A protein surface that mixes greasy side chains with charged ones poses a chemical problem: a binder must cover the hydrophobic parts without stranding the charges away from water or a partner. This site on UmuD, a subunit of DNA polymerase V from Pasteurellaceae, was such a surface, with phenylalanines on its strands, small hydrophobic residues in its loops and glutamates among both. All structures and binding effects described here were inferred by computation, and none was observed experimentally.

Target sequence: MQPQTKTAASVEQKYSYLPLPLYDDKPQLPYFNKQSDIHYKMDLNRYCIRKPQQTFFLRVTNENLLAWGIEVGDILIIEQREQINEGDLVVIEQDDGLQLYEYFAMKDRQYVFFSLDSNHSNLTIKQLTQLNIQGVVASTIHQLKNRKAA

Starting binder sequence: SAERRARIIVETEYQGYAFLVEQARSGSGMFTAEEVRAYVRKLAALLRALGHDDTADEVERALRALQ

Predicted starting complex, target first:
């Protein structure tokens, strides 16, 4: 009697899909590392989403984020967190929906946020609890469009 | 067009620029003139990186007016 470990042992990973290799292309490293074992497996969900229960997504529908290299149609990955850092894109819920602000600086015990939408004013506040902050943009997903430069 | 994209970038960044210039002119002390100049240089550098050299030149010319 021989054990059939070949099938039972091969089904223990719970990825969103089979792990695919990530190749780091460094100036001194060959792109195809022939002598290495598996150093790093890429799971896009694990790479992009550190805290799944504190993460949501927004699709970019306007051109207000061009200065950040973010195009219409991109997906923003938002992490809900209390800590914000200067330079963060912060999602704030206002009377007409979710709006993006740049957290510019903390000066004179006041938080300064720059609006990225001309229909909304900049914010200067003493306490973050005065704002309904939903989270911070952690990363973006940009799918390549099969277009050449104009 | 490249000109259209540059205009959009400037318009979306303009509220921060205008706020900082007002702070520097008022002398209220929240942001110094040097901090405002640093922001303007960053905006100009961004515009050049995106290929909008003429607009970046305009932004840098305005930088000299902040004294």
């Amino acid at each position: 009697m021989q054990p059939q470990t070949k099938t039972a042992a091969s089904v223990e990973q719970k990825y969103s899909y089979l792990p695919l290799p990530l190749y780091d292309d460094k100036p001194q490293l060959p792109y195809f590392n022939k002598q290495s074992d598996i150093h790093y497996k890429m799971d896009l969900n694990r790479y992009c989403i550190r805290k799944p229960q504190q993460t949501f997504f927004l699709r970019v529908t306007n051109e207000n984020l061009l200065a950040w290299g973010i195009e219409v149609g991109d997906i923003l990955i938002i992490e809900q967190r209390e800590q914000i850092n200067e330079g963060d894109l912060v999602v704030i819920e206002q009377d007409d929906g979710l709006q993006l602000y740049e957290y510019f600086a903390m000066k004179d015990r006041q938080y300064v946020f720059f609006s990225l939408d001309s229909n909304h004013s900049n914010l200067t506040i003493k306490q973050l609890t005065q704002l309904n902050i939903q989270g911070v943009v952690a990363s973006t997903i940009h799918q390549l469009k099969n277009r050449k430069a104009a | 067009s490249a000109e259209r994209r540059a205009r959009i970038i400037v318009e979306t960044e303009y509220q921060g620029y205008a706020f900082l210039v007002e702070q520097a002119r008022s002398g209220s002390g929240m942001f110094t003139a040097e901090e405002v100049r640093a922001y303007v240089r960053k905006l100009a550098a961004l515009l050049r990186a995106l290929g909008h050299d003429d607009t970046a030149d305009e932004v840098e010319r305005a930088l000299r007016a902040l004294q």

The 67-residue minibinder met the target with its first two helices and the loop between them. Each variant was made from the best design so far, called the baseline, and compared with it. A substitution was carried forward only if its variant ranked higher.

Changing F to L at position 19, in the binder's first helix, gave a variant that ranked lower. F19 had rested against V112 and F114 on a target strand, and with leucine the complex could not be modelled reliably. Leucine is also hydrophobic, so the broad, flat ring was probably what this patch favored.

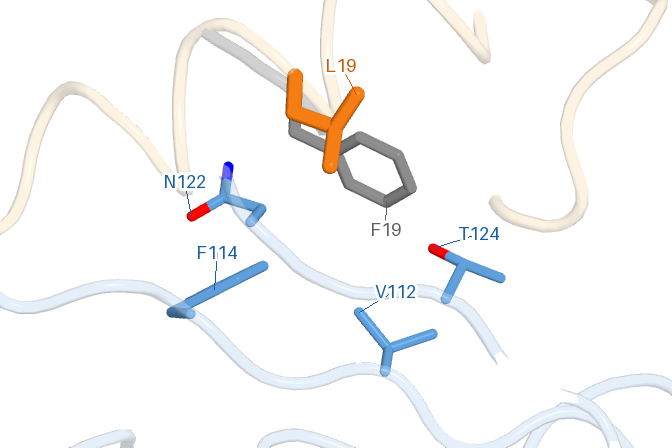
F to L at binder position 19, with the old side chain in gray, the new one in orange and target V112, F114, N122 and T124 in blue. Dashes in these pictures mark polar contacts in a single prediction; the description keeps to bonds found in a majority of the models.

The variant with I to M at position 8 ranked lower. In the first helix, I8 had lain against target E63 and L66, whereas methionine left the binder's placement uncertain. A flexible, unbranched chain may have been a poor replacement for the compact shape of isoleucine.

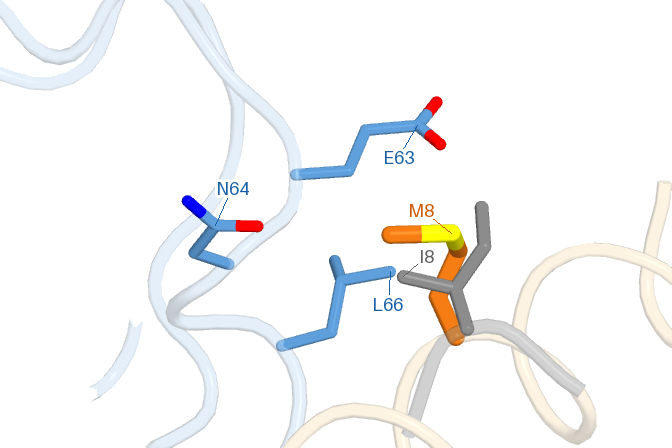
I to M at binder position 8, beside target E63, N64 and L66.

Substituting R to L at position 4 lowered the ranking. R4, near the start of the first helix, had formed a salt bridge with target E63. No dependable pose emerged with leucine, which offers no positive charge to complement this acidic loop.

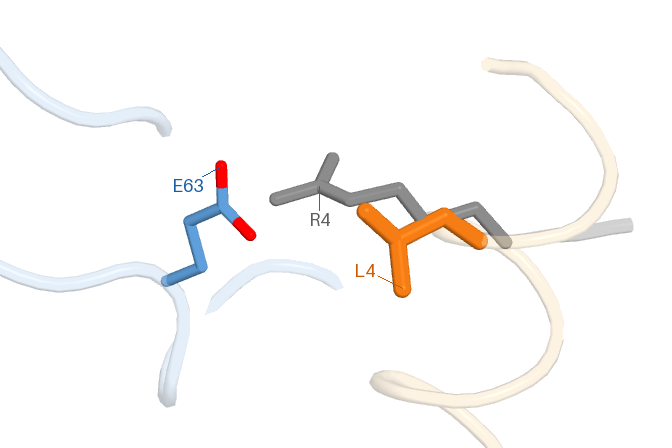
R to L at binder position 4, with target E63.

With T to N at position 12, the design ranked lower. T12 had sat on the first helix against target N64, and the variant had no trustworthy bound structure. Both side chains are polar, but asparagine lacks threonine's methyl group and branches farther from the backbone, so shape may have mattered.

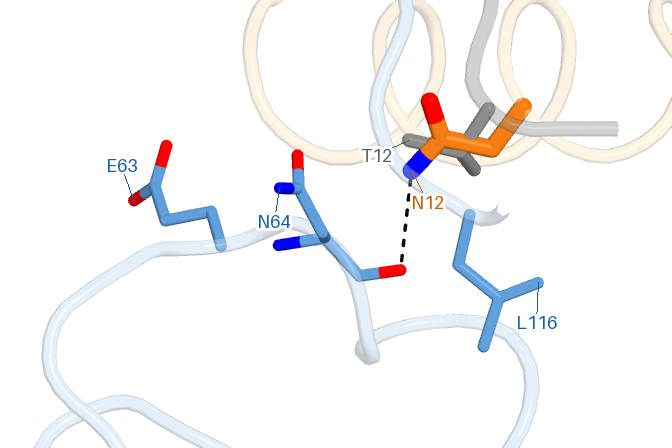
T to N at binder position 12, near target E63, N64 and L116.

The substitution E to L at position 13 left the ranking about the same, and it was not kept. In the first helix, E13 had touched target A67 while lying near the like charge of target E102. Leucine kept the A67 contact and removed the repulsion, but binder T12 lost its contact with target N64, and binder L46 its contact with A67. These effects may have cancelled.

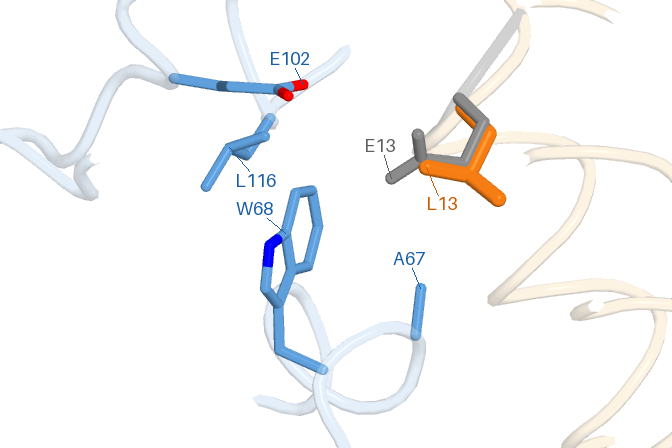
E to L at binder position 13, among target A67, W68, E102 and L116.

A variant carrying R to M at position 4 ranked lower. Methionine could not replace the salt bridge to target E63, and the binder was no longer placed with confidence. Because methionine is long and flexible like arginine, the result pointed toward the missing charge.

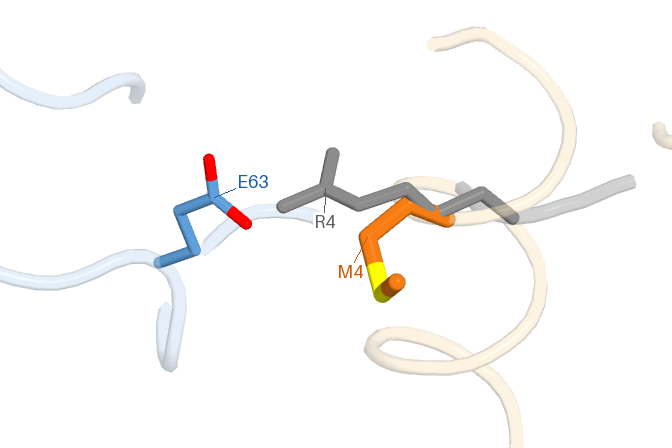
R to M at binder position 4, with target E63.

In the second helix, L to E at position 46 ranked lower. L46 had covered target A67, and the glutamate variant yielded no reliable pose. A carboxylate is a poor partner for an alanine methyl group, and it may also have been unwelcome in a region that included target E102.

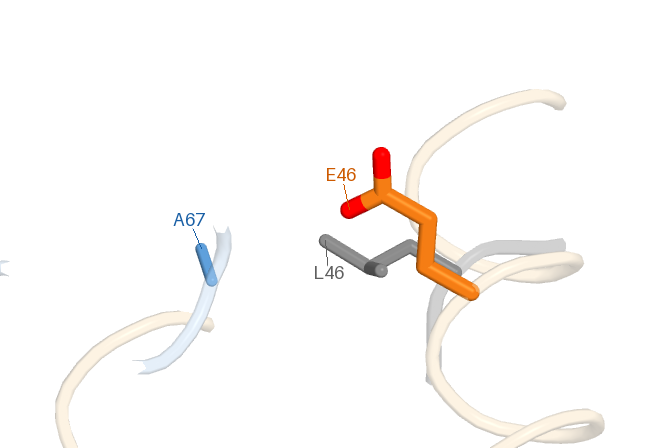
L to E at binder position 46, with the variant laid onto the earlier design's pose beside target A67.

Exchanging L to I at position 20 moved the design lower in the ranking. From the first helix, L20 had nestled against target F104 and F114, but the isomer gave no convincing complex. Isoleucine has the same volume and branches closer to the backbone, which suggested that the fit against these rings depended on shape.

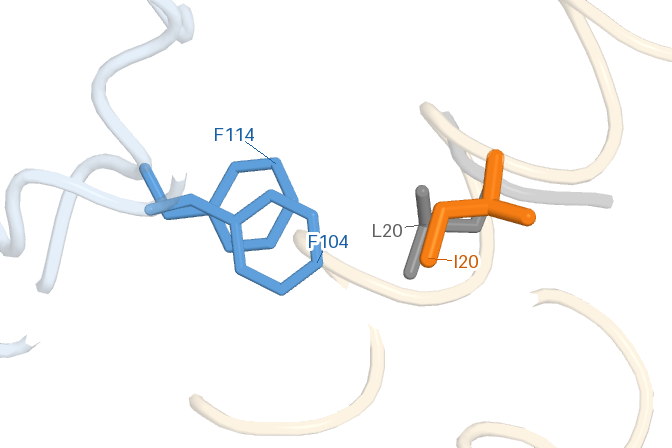
L to I at binder position 20, with target F104 and F114.

The variant with F to A at position 31 ranked higher and became the baseline. F31, in the connecting loop, had contacted target F104, A105, K107 and V112. Alanine made no lasting contact with the target, and binder Y39 also lost its packing against F104. These losses did not explain the gain. The large ring might have constrained the loop unfavorably, but that was only a possibility.

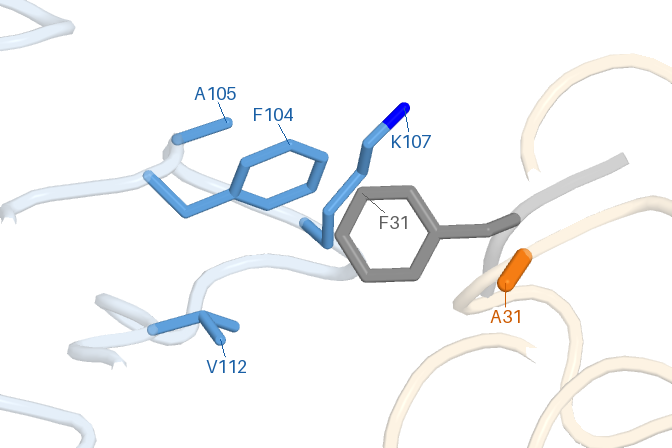
F to A at binder position 31, with target F104, A105, K107 and V112.

On the baseline containing A31, T to A at position 12 ranked far lower. Threonine had still been touching target N64, and alanine left the binding arrangement unresolved. Alanine generally favors helices, so the likelier cost was the loss of threonine's bulk or hydroxyl at the interface.

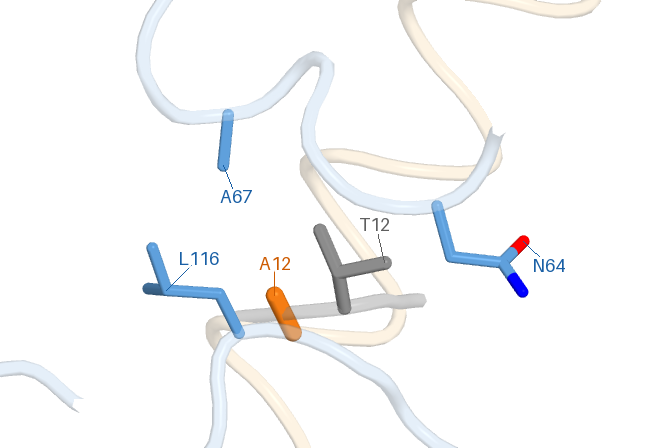
T to A at binder position 12, near target N64, A67 and L116.

The substitution T to N at position 12, now alongside A31, ranked far lower. Once again, a model with threonine against target N64 gave way to an uncertain one. Neither a smaller residue nor another polar one had stood in for threonine, consistent with a need for its particular shape.

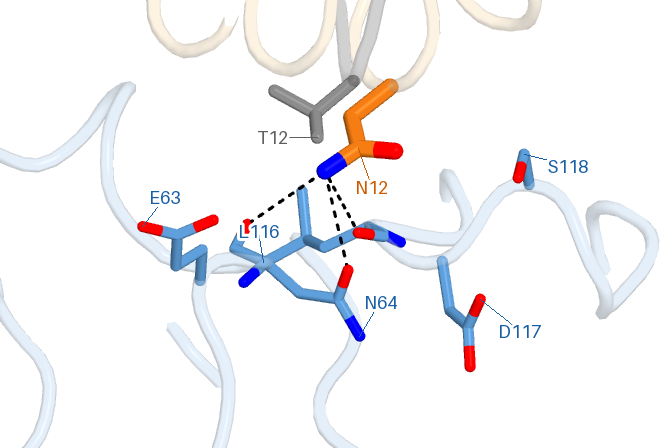
T to N at binder position 12, with target E63, N64, L116, D117 and S118.

Changing I to L at position 8 produced a variant that ranked far lower. Isoleucine had fitted against target E63 and L66, while leucine gave no well-defined complex. Like methionine, leucine is hydrophobic but lacks a branch next to the backbone, so that branch may have been important to the fit.

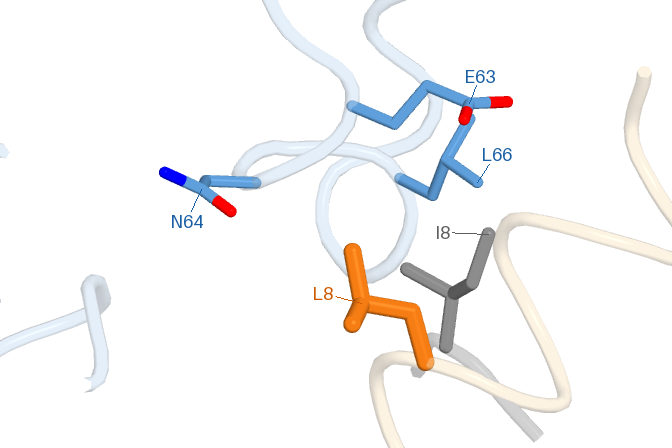
I to L at binder position 8, with the variant laid onto the earlier design's pose beside target E63, N64 and L66.

With L to R at position 46, the design ranked far higher, and R46 joined A31 in the baseline. Where leucine had simply touched target A67, arginine donated a hydrogen bond to that residue's backbone and lay against target W68. Binder Y39 gained a hydrogen bond and packing with target E102 and recovered its contact with target F104, while binder R5 lost contact with target L66. Arginine probably suited this spot because it can both lie along an aromatic ring and reach a backbone carbonyl. Its charge was also opposite to that of the glutamate tried earlier.

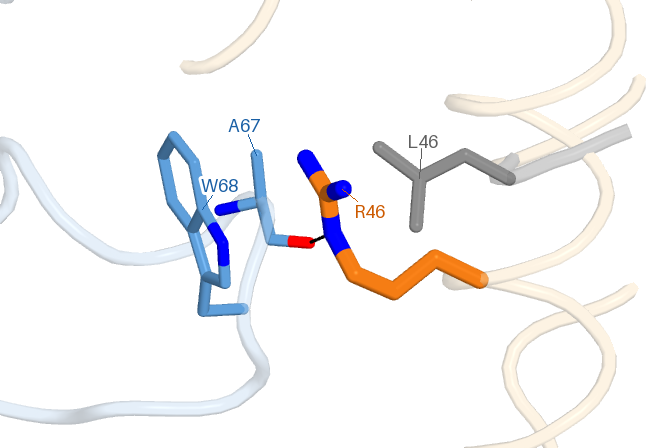
L to R at binder position 46, with target A67 and W68.

The variant with E to H at position 13 ranked higher, adding H13 to the baseline. Glutamate had sat near the like charge of target E102, whereas histidine only grazed target A67. Binder R46 traded its hydrogen bond to A67 for a salt bridge with E102. Binder R5 and M30 picked up contacts with target L66 and Q110, respectively, although binder Y39 stopped packing against target E102 and F104. Since leucine had also removed the negative charge without benefit, the gain may have depended on R46 being present to pair with E102.

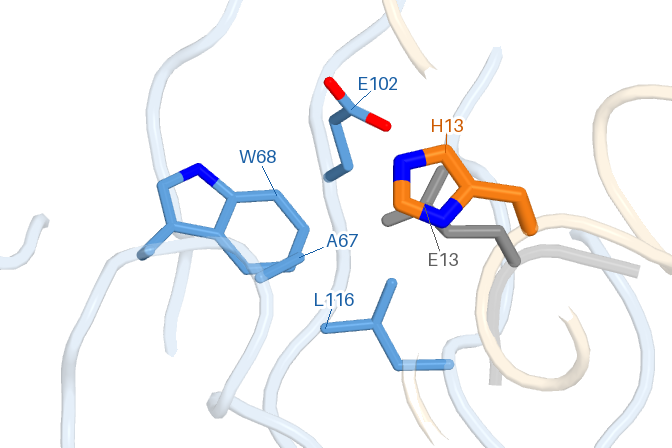
E to H at binder position 13, among target A67, W68, E102 and L116.

Substituting L to Y at position 20 sent the design far lower in the ranking. Tyrosine contacted target F104 and F114, as leucine had, and binder K42 gained a salt bridge with target E102. However, hydrogen bonds from binder Q15 to the backbone of target D117 and from binder Y39 to E102 disappeared, as did binder M30's contact with target Q110. The larger ring may have nudged the rest of the interface out of place.

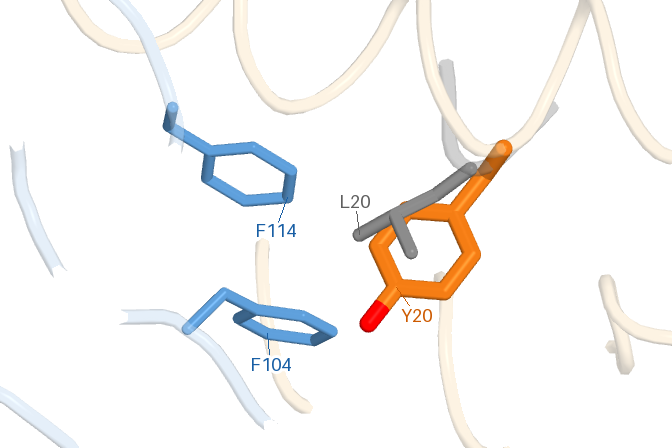
L to Y at binder position 20, with target F104 and F114.

With R to K at position 5, the ranking stayed about the same, and arginine was retained. From the first helix, both side chains lay against target L66 and formed a salt bridge with target E71. A long chain with a positive tip seemed sufficient.

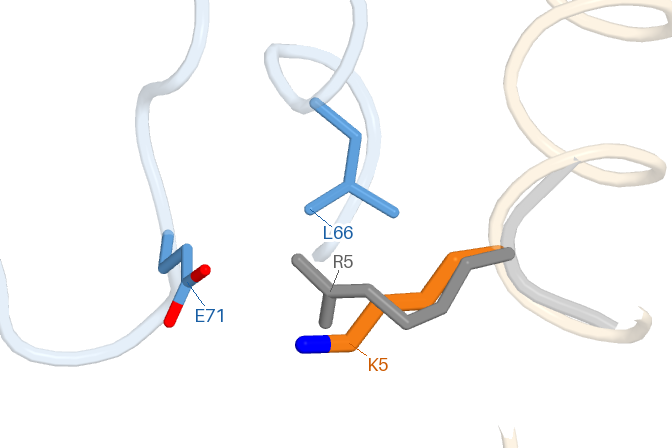
R to K at binder position 5, with target L66 and E71.

A variant carrying L to F at position 20 ranked far lower. Phenylalanine preserved leucine's contacts with target F104 and F114, but target E102 again lost its hydrogen bond with binder Y39 and paired with binder K42. The resemblance to the tyrosine variant suggested that ring bulk, rather than the hydroxyl, was the problem.

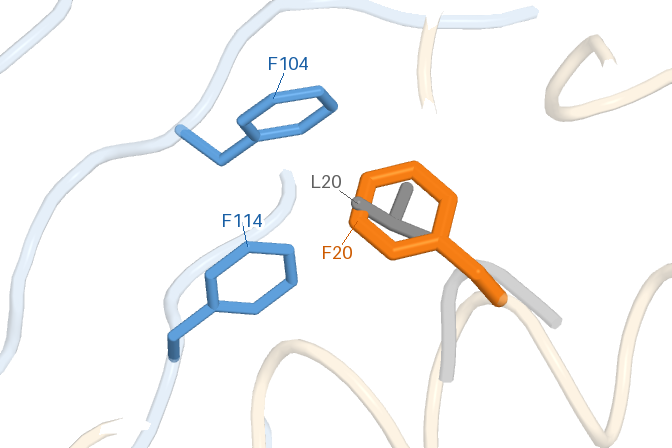
L to F at binder position 20, with target F104 and F114.

The substitution R to K at position 4 ranked about level with the baseline and was not adopted. Lysine did not maintain arginine's salt bridge with target E63 or any other persistent contact, while binder F19 gained a contact with target T124. Given the lower rankings of leucine and methionine here, a positive charge may have mattered more than a fixed ion pair.

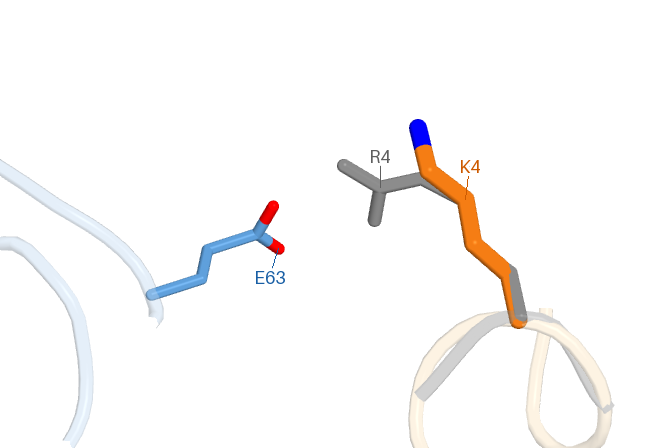
R to K at binder position 4, with target E63.

The best design combined F to A at position 31, L to R at position 46 and E to H at position 13. It ranked far higher than the starting binder, and its interface was predicted with confidence.

Final binder sequence: SAERRARIIVETHYQGYAFLVEQARSGSGMATAEEVRAYVRKLAARLRALGHDDTADEVERALRALQ

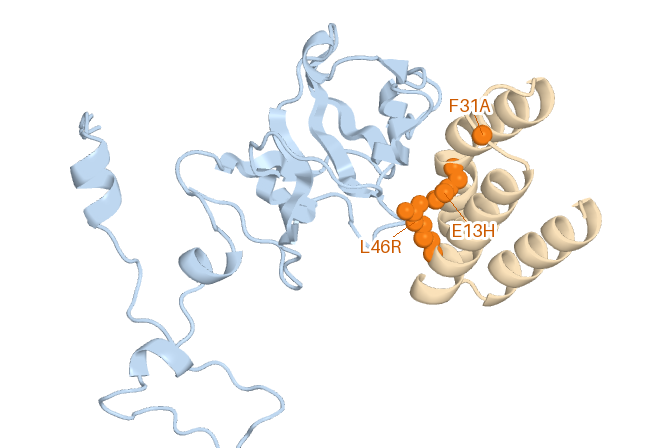
The whole final complex, with the target in pale blue, the binder in pale orange and the substituted side chains H13, A31 and R46 as orange spheres.

Against this target, the predictions favored closely matched shapes along the binder's first helix: branched I8 and T12 against the target loop around N64, aromatic F19 on target V112 and F114, and leucine at position 20 against target F104 and F114. Even conservative substitutions at these positions ranked lower, and aromatic rings at position 20 ranked far lower. Binder Q15, M30, E35, Y39 and L50 also contributed to the modelled interface, but were never varied.

Around that core, the predictions favored positive charges facing the target's glutamates: arginine or lysine at binder positions 4 and 5, near target E63 and E71, and arginine at position 46, reaching target W68 and E102. With R46 present, histidine was preferred to glutamate at position 13, and in the loop alanine was preferred to phenylalanine at position 31 despite touching less of the target. The predictions argued against hydrophobic replacements at position 4, acidic side chains near target E102, and treating one hydrophobic shape as interchangeable with another.